The target was an RNase III domain-containing protein from Cyanophyceae.

Target sequence: MTLEEHLGYFFFDKQLLRQALTTPAYALEQQQQGQTCADQQSYALLGAALFTTVLSELLIRMGYDTQESITEARKPLETEATLAKIAEDIGVSYVMKLDTTAKQNRDPNSALLAATLTALVGAIYFDGGFRETREVIRRLYRAAFPEDL

Starting nanobody, numbered sequentially: DVQLVESGGGLVQAGGSLRLSCAASGFTISRYPMYWGRQAPGKGREWVSGIFPGFDATAYASSVKGRFTISRDNAKNTLYLQMNNLKPEDTALYYCVKLSGRKSGSRRGFRNFKYWGQGTQVTVSS

Structure prediction before any mutation:
Amino acid sequence: MTLEEHLGYFFFDKQLLRQALTTPAYALEQQQQGQTCADQQSYALLGAALFTTVLSELLIRMGYDTQESITEARKPLETEATLAKIAEDIGVSYVMKLDTTAKQNRDPNSALLAATLTALVGAIYFDGGFRETREVIRRLYRAAFPEDL
Amino acid sequence: DVQLVESGGGLVQAGGSLRLSCAASGFTISRYPMYWGRQAPGKGREWVSGIFPGFDATAYASSVKGRFTISRDNAKNTLYLQMNNLKPEDTALYYCVKLSGRKSGSRRGFRNFKYWGQGTQVTVSS
């Protein structure tokens, strides 16, 4: 199953997908070789906000109705460990663009996995808009929420 | 039909421990988010702790974090709240809540369903 099949989203602009998969260390290696190469970091910033927005919506729809309950319930869903686990389950590690050192280790750390998943969400927003992004996030968290929320 | 039956409450001195149980029937607890709530006399309902299916995801109100532990036993279809270092402020009726989505044929508008147990009384003496 391809990454796009796991996401349930197929990019119109594959350059956005490639940028979301490009780690900062890989981009630095390319730039040191004289290549222009944009990395995932700006997409990850946007994706983090999108996770917070959509997870808060899902919690409110479930019946969480105070600021504390929504905030505290969202936190364990947004941890690096949770995001890295989701990223591993959908095969992000197989398609990331890693620098030479990380490629030799063959095991990207959980921070890189989480950042890459987050960047993919940001890229989906640029390519497909909020509705598509919301549905992807719902799919990524389907194990934690009732199917019809 | 969904039923939630709480037990394990009682009178305990400050600093003591209790374990609450919520026996569920009519659904499989491992598939739904659930939480414990409490209501002190003359106070509104307070969310205490929640658990999500999937992921290692539990959450706690700041007033109980570090003292209370939520868990579930899927084989017994039972939710638990282990309460340690109890304080008089923890005196309340404790109840479990099943959170559920809508049935698929009703996608219009924002809706949620909660199923409640009758509660179990916890009284912490000073």
């Amino acid at each position: 199953m391809t990454l796009e099949e796991h996401l349930g989203y197929f990019f119109f602009d594959k350059q956005l997908l490639r940028q979301a998969l490009t780690t900062p260390a890989y981009a630095l290696e390319q730039q040191q070789q004289g290549q222009t190469c944009a990395d995932q970091q700006s997409y990850a910033l946007l994706g983090a906000a999108l996770f917070t927005t959509v997870l808060s919506e899902l919690l409110i729809r479930m019946g969480y109705d105070t600021q504390e309950s929504i905030t505290e319930a969202r936190k364990p869903l947004e941890t690096e460990a949770t995001l890295a686990k989701i990223a591993e389950d959908i095969g992000v590690s197989y398609v990331m663009k890693l620098d030479t050192t990380a490629k030799q280790n063959r095991d990207p750390n959980s921070a890189l996995l989480a950042a890459t998943l987050t960047a993919l969400v940001g890229a989906i927003y640029f390519d497909g808009g909020f509705r598509e992004t919301r549905e992807v996030i719902r799919r990524l968290y389907r194990a934690a929420f009732p199917e019809d929320l | 039909d969904v039923q939630l039956v709480e037990s394990g409450g009682g009178l305990v001195q400050a600093g003591g421990s209790l374990r609450l149980s919520c026996a569920a029937s009519g659904f499989t607890i491992s598939r739904y988010p659930m939480y414990w709530g409490r209501q002190a006399p003359g106070k509104g309902r307070e969310w205490v702790s929640g658990i999500f299916p999937g992921f290692d995801a539990t959450a706690y109100a700041s007033s109980v974090k570090g003292r209370f532990t939520i868990s579930r036993d899927n084989a017994k279809n039972t939710l638990y709240l282990q309460m340690n270092n109890l304080k008089p402020e923890d005196t309340a009726l404790y109840y479990c809540v099943k959170l559920s989505g809508r049935k698929s044929g009703s996608r219009r508008g924002f809706r949620n369903f909660k199923y409640w147990g009758q509660g179990t009384q916890v009284t912490v003496s000073s």

All structures and binding outcomes here were computed, and none was tested by experiment.

## Trial 1

P53Y+G101D was predicted to impair binding. In the binder's CDR2, Pro53 had rested against target Ala144, whereas the larger tyrosine lay against Ala143. Asp101 in CDR3 only grazed target Asp148, a potentially unfavorable meeting of like charges. The starting design remained the incumbent, the best so far.

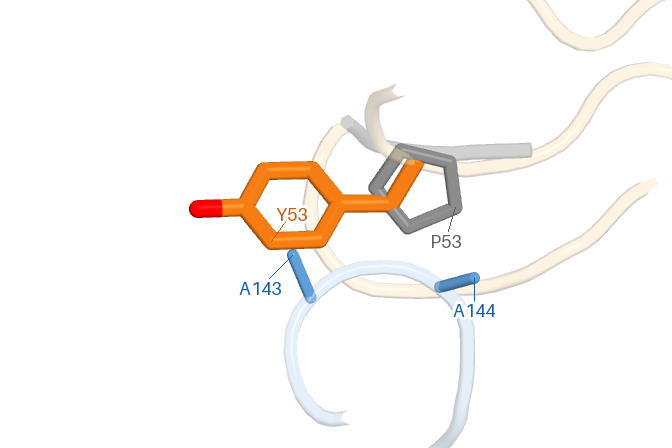
P53Y is shown beside target Ala143 and Ala144, with the old side chain gray, the new one orange and target residues blue. Dashes in these pictures mark polar contacts in a single prediction; only those that persist from model to model count as bonds in the text.

## Trial 2

With A59L+S100V, the nanobody was far less likely to bind, by the model. Binder Ala59 in CDR2 had sat against target Pro76, while Ser100 in CDR3 had skimmed Pro146. Larger side chains may have crowded these sites, but no reliable complex emerged to show this.

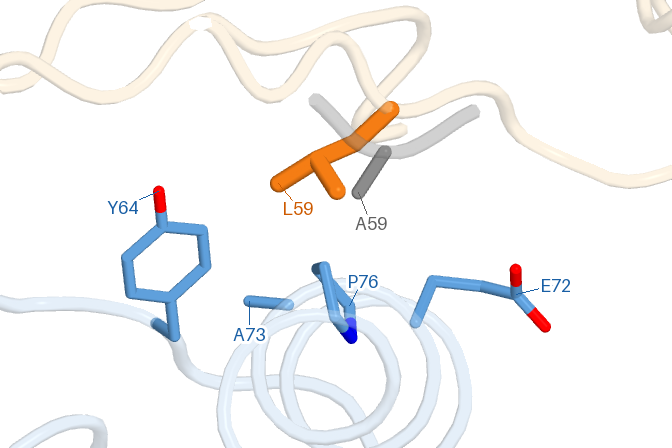
A59L is shown with target Tyr64, Glu72, Ala73 and Pro76.

## Trial 3

P33G+A57G was predicted to be harmful. Binder Pro33 in CDR1 had packed against target Met62 and Pro146, and Ala57 in CDR2 against Pro76. The glycines kept only faint contact with Met62 and Pro76. Glycine removes nonpolar surface and loosens the backbone, either of which could explain the decline.

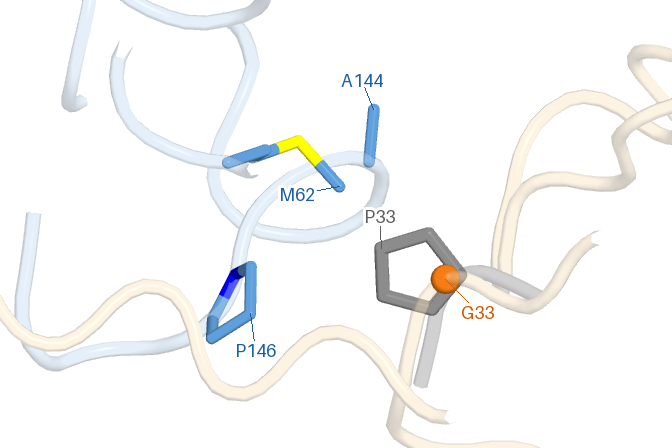
P33G is shown with target Met62, Ala144 and Pro146.

## Trial 4

A59P+S104N was predicted to impair binding. Binder Pro59 kept alanine's contact with target Pro76 and added Ala73, and binder Tyr32 gained a hydrogen bond to target Asp148. Position 104 in CDR3 had no lasting contact before or after. These gains left the result unexplained, though proline may have strained the backbone.

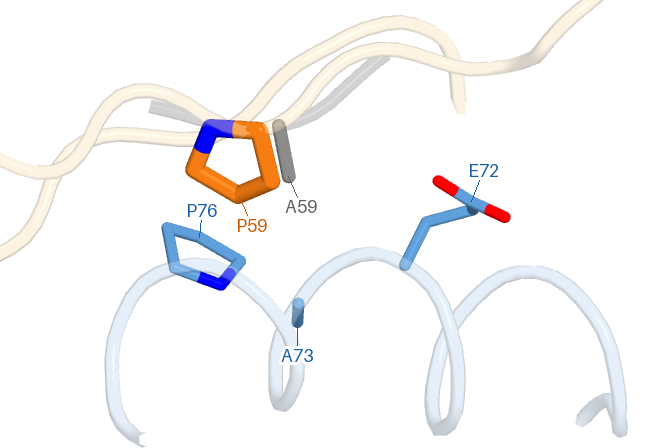
A59P is shown with target Glu72, Ala73 and Pro76.

## Trial 5

G54A+L99A was predicted to be very harmful. Binder Gly54 in CDR2 had only brushed target Ala143, while Leu99 in CDR3 had packed against Met62 and Tyr64. Shortening the leucine plausibly removed hydrophobic support, although no dependable structure was obtained and the replacements were not separated.

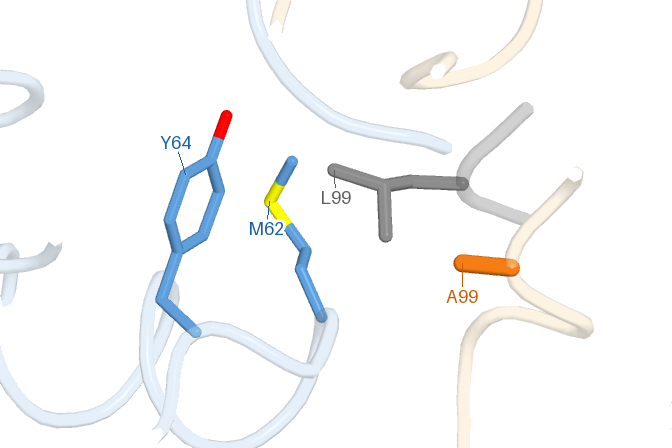
L99A is shown with target Met62 and Tyr64.

## Trial 6

The model made L99P+N112R much less likely to bind. Binder Leu99 and Asp-sized Asn112, both in CDR3, had shared target Met62, with the asparagine also touching Gly63. Proline restricts the backbone and arginine adds length and charge, so either could have disturbed this patch. The variant's placement was uncertain.

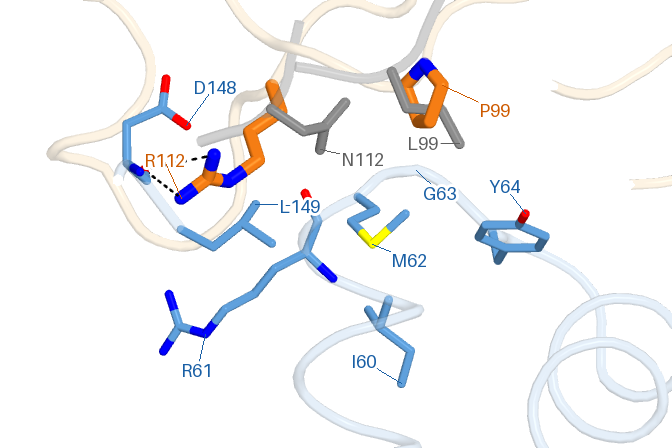
L99P and N112R are shown near target Arg61, Met62, Gly63 and Tyr64.

## Trial 7

P33L+L99V was predicted to impair binding severely. Both original binder residues had leaned on target Met62. The replacements were still nonpolar, yet gave no trustworthy complex, suggesting that shape mattered here as well as hydrophobicity.

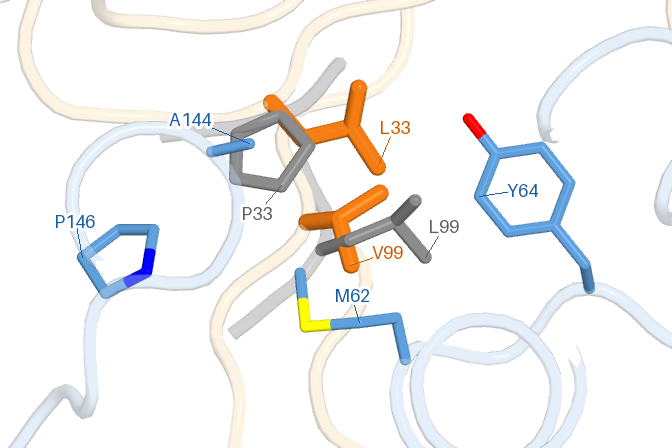
P33L and L99V are shown with target Met62, Tyr64, Ala144 and Pro146.

## Trial 8

F55L+A59L left the nanobody far less likely to bind, by the model. The ring of binder Phe55 in CDR2 had spanned target Thr82, Ile86, Tyr141 and Ala144, a site leucine might fill less completely. However, A59L had also accompanied a steep decline in trial 2, and no reliable arrangement was found to distinguish their effects.

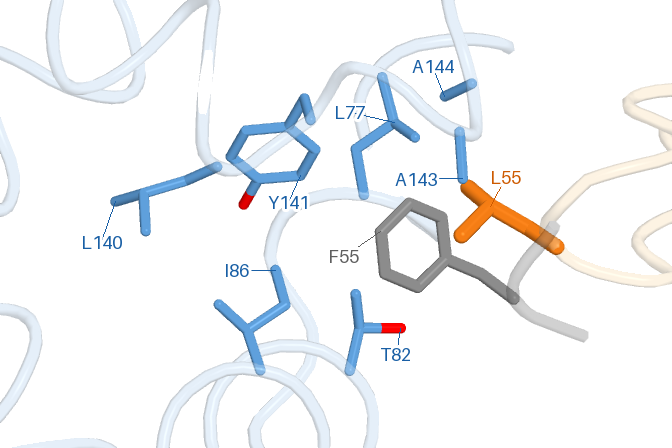
F55L is shown with target Thr82, Ile86, Tyr141 and Ala144.

## Trial 9

P53V+K114L was predicted to be strongly harmful. Binder Lys114 in CDR3 had hydrogen-bonded to the backbone of target Gly63, which a leucine side chain cannot do. Valine also removed the rigid ring of binder Pro53 beside target Ala144. The new contacts could not be established.

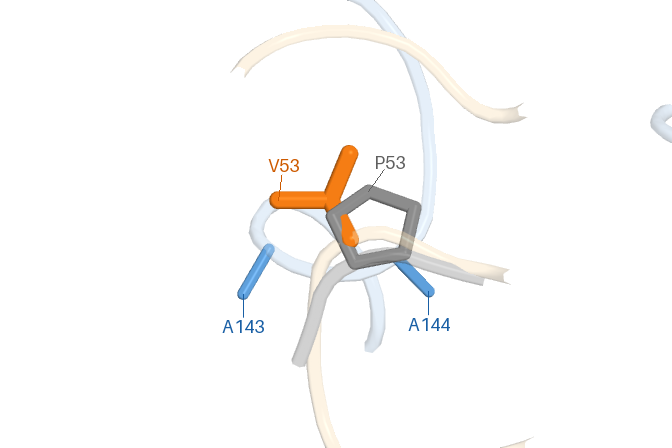
P53V is shown with target Ala143 and Ala144.

## Trial 10

G54A+S104E was predicted to improve binding. Where binder Gly54 had hardly reached target Ala143, alanine packed against both Ala143 and Ala144, its methyl group apparently suiting this small nonpolar surface. Binder Ala59 also gained contact with target Glu72. Glu104, like serine, made no steady contact, though an indirect contribution remained possible. The result pointed toward L99A as the likelier problem in trial 5. Both replacements were carried forward in the new incumbent.

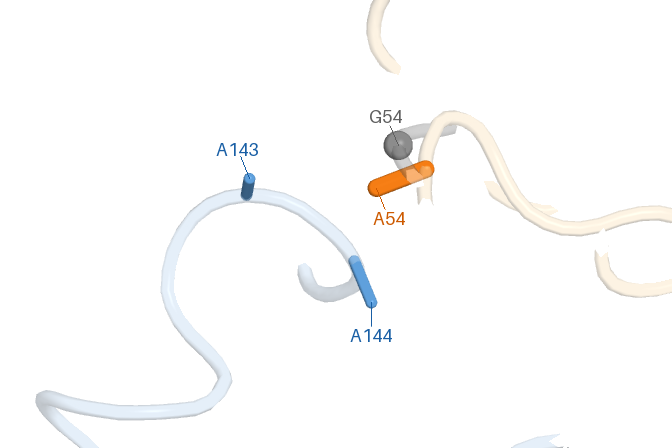
G54A is shown with target Ala143 and Ala144.

## Trial 11

Against this incumbent, P33L+L99P was predicted to impair binding. Binder Leu33 kept target Met62 but exchanged Pro146 for Tyr64, while Pro99 kept Met62 and lost Tyr64. Binder Pro53 picked up target Pro146. The same target residues were thus covered by different partners, perhaps with a poorer fit.

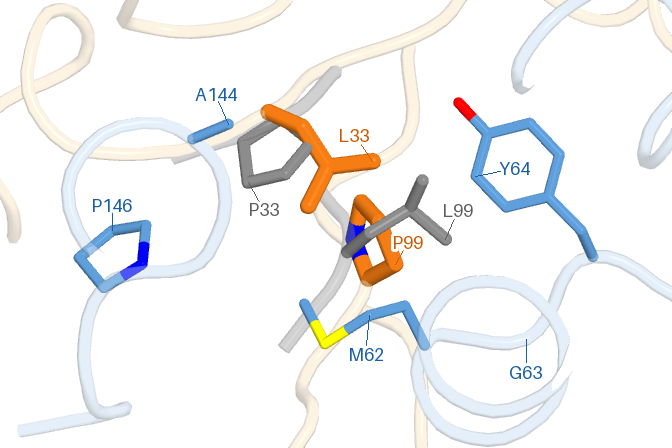
P33L and L99P are shown near target Met62, Tyr64 and Pro146.

## Trial 12

F52V+F110E was less likely to bind, by the model. Binder Phe52 in CDR2 had reached target Leu59, Ala73, Leu77 and Phe145, whereas valine merely grazed Leu77 and Ala144. Phe110 in CDR3 had lain against target Ile60 and Arg61, but glutamate held neither, despite its charge complementing arginine. Binder Tyr35 and Trp47 also lost target Tyr64. Reduced hydrophobic packing was the probable cost.

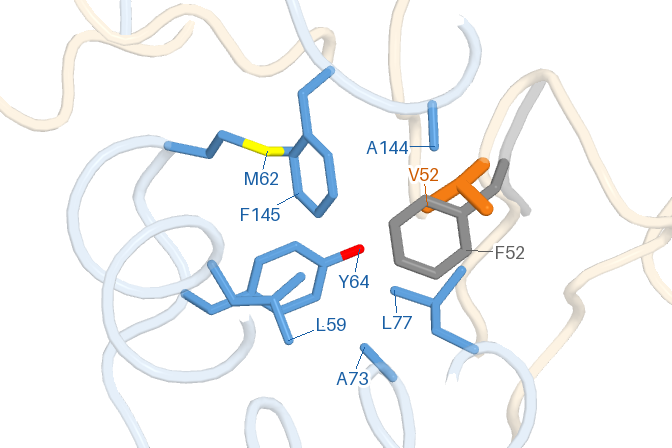
F52V is shown with target Leu59, Ala73, Leu77, Ala144 and Phe145.

## Trial 13

F55Q+N112L was predicted to impair binding greatly. It put a polar amide into the largely nonpolar site of binder Phe55, among target Thr82, Ile86, Tyr141 and Ala144, and a hydrophobic side chain in place of binder Asn112 beside target Gly63. Either mismatch could have mattered, but the modelled complex was too uncertain to tell.

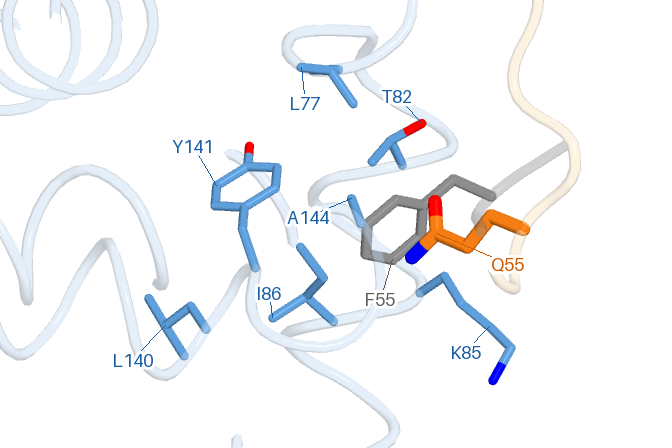
F55Q is shown with target Thr82, Ile86, Tyr141 and Ala144.

## Trial 14

Y32S+R111E was predicted to be helpful. Binder Tyr32 in CDR1 had only skimmed target Pro146, and serine made no persistent contact. Neither arginine nor glutamate at CDR3 position 111 held the target, and binder Phe52 lost target Phe145. The contacts did not explain the gain, which may have come from altered loop shape or charge. Both replacements were kept in the new incumbent.

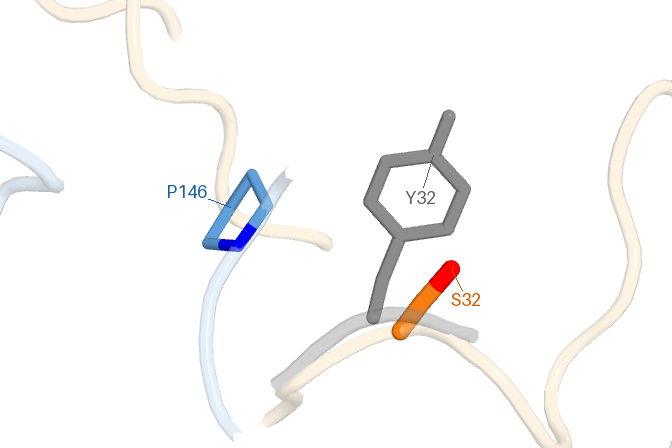
Y32S is shown with target Pro146.

## Trial 15

P33A+A57V was predicted to be very harmful. Binder Ala33 lost proline's packing against target Met62 and Pro146, retaining only a light touch on Met62 and Ala144. Val57 kept target Pro76 and added Leu77, though its branching may have crowded the site. Together with trial 3, this suggested that small residues could not stand in for Pro33.

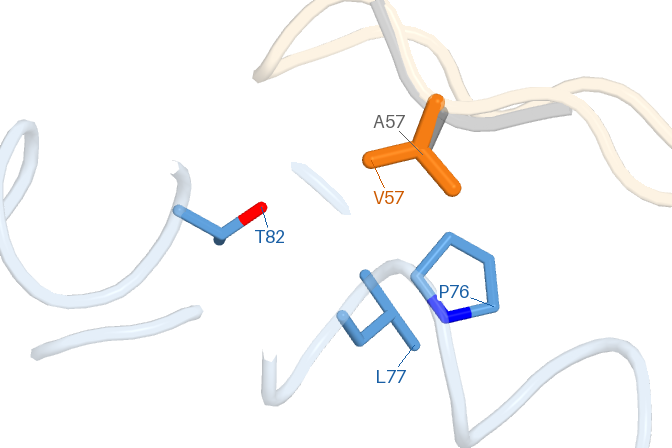
A57V is shown with target Pro76, Leu77 and Thr82.

## Trial 16

By the model, F52V+N112W was much less likely to bind. Binder Val52 kept target Leu77 and Ala144 but lost Leu59 and Ala73. Trp112 abandoned asparagine's contacts with target Met62 and Gly63, instead meeting Arg61, Asp148 and Leu149 and hydrogen-bonding to the Arg61 backbone. Binder Pro33, Tyr35 and Pro53 also lost contacts. The new interactions apparently did not compensate for the thinner central packing.

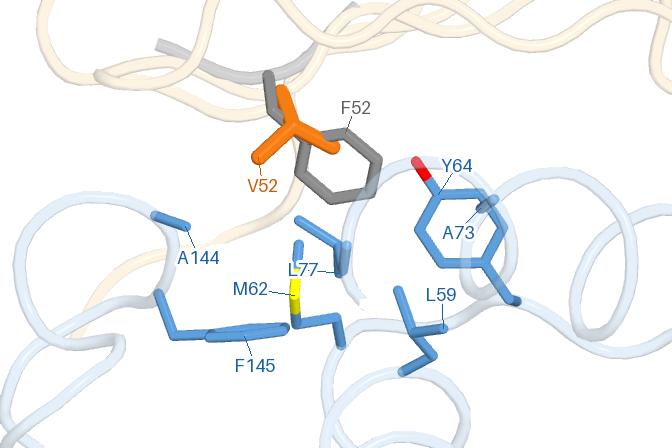
F52V is shown with target Leu59, Ala73, Leu77 and Ala144.

## The final design

The incumbent from trial 14 was the best overall. It carried Y32S+G54A+S104E+R111E and was far more likely to bind than the starting design, by the model, with a confidently predicted interface.

Final sequence: DVQLVESGGGLVQAGGSLRLSCAASGFTISRSPMYWGRQAPGKGREWVSGIFPAFDATAYASSVKGRFTISRDNAKNTLYLQMNNLKPEDTALYYCVKLSGRKEGSRRGFENFKYWGQGTQVTVSS

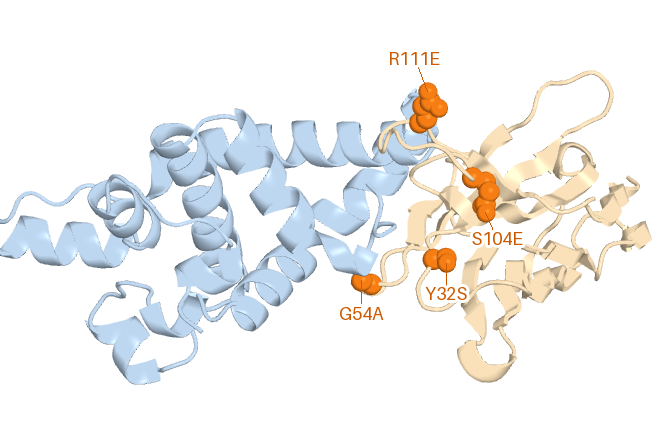
The final complex is shown with the target pale blue, the binder pale orange and side chains that differ from the start as orange spheres.

## What the target wanted

The predictions favored a closely fitted hydrophobic center. Binder Phe52 covered target Leu59, Ala73, Leu77 and Ala144, while Phe55 covered Thr82, Ile86, Tyr141 and Ala144. Binder Pro33 and Leu99 held target Met62, and Tyr35, Trp47 and Leu99 gathered around target Tyr64. Compact residues suited the flanking sites: binder Pro53 and Ala54 by target Ala144, Ala57 by Pro76, and Ala59 by Glu72.

Polar contacts bordered this center. Binder Lys65, Arg102 and Lys114 formed salt bridges with target Glu72, Asp148 and Asp65, respectively. Binder Ser62 hydrogen-bonded to target Glu68, and Lys114 to the backbone of target Gly63, where Asn112 also packed. Of these binder positions, only 112 and 114 were varied.

The predictions disfavored shrinking the binder's aromatic residues at 52, 55 and 110, replacing Pro33, Pro53 or Leu99, enlarging Ala57, Ala59 or Asn112, and losing Lys114. They favored designs with serine at 32 and glutamate at 104 and 111, none in steady contact with the target. Because every replacement was tried in a pair, these preferences for individual positions remained inferences.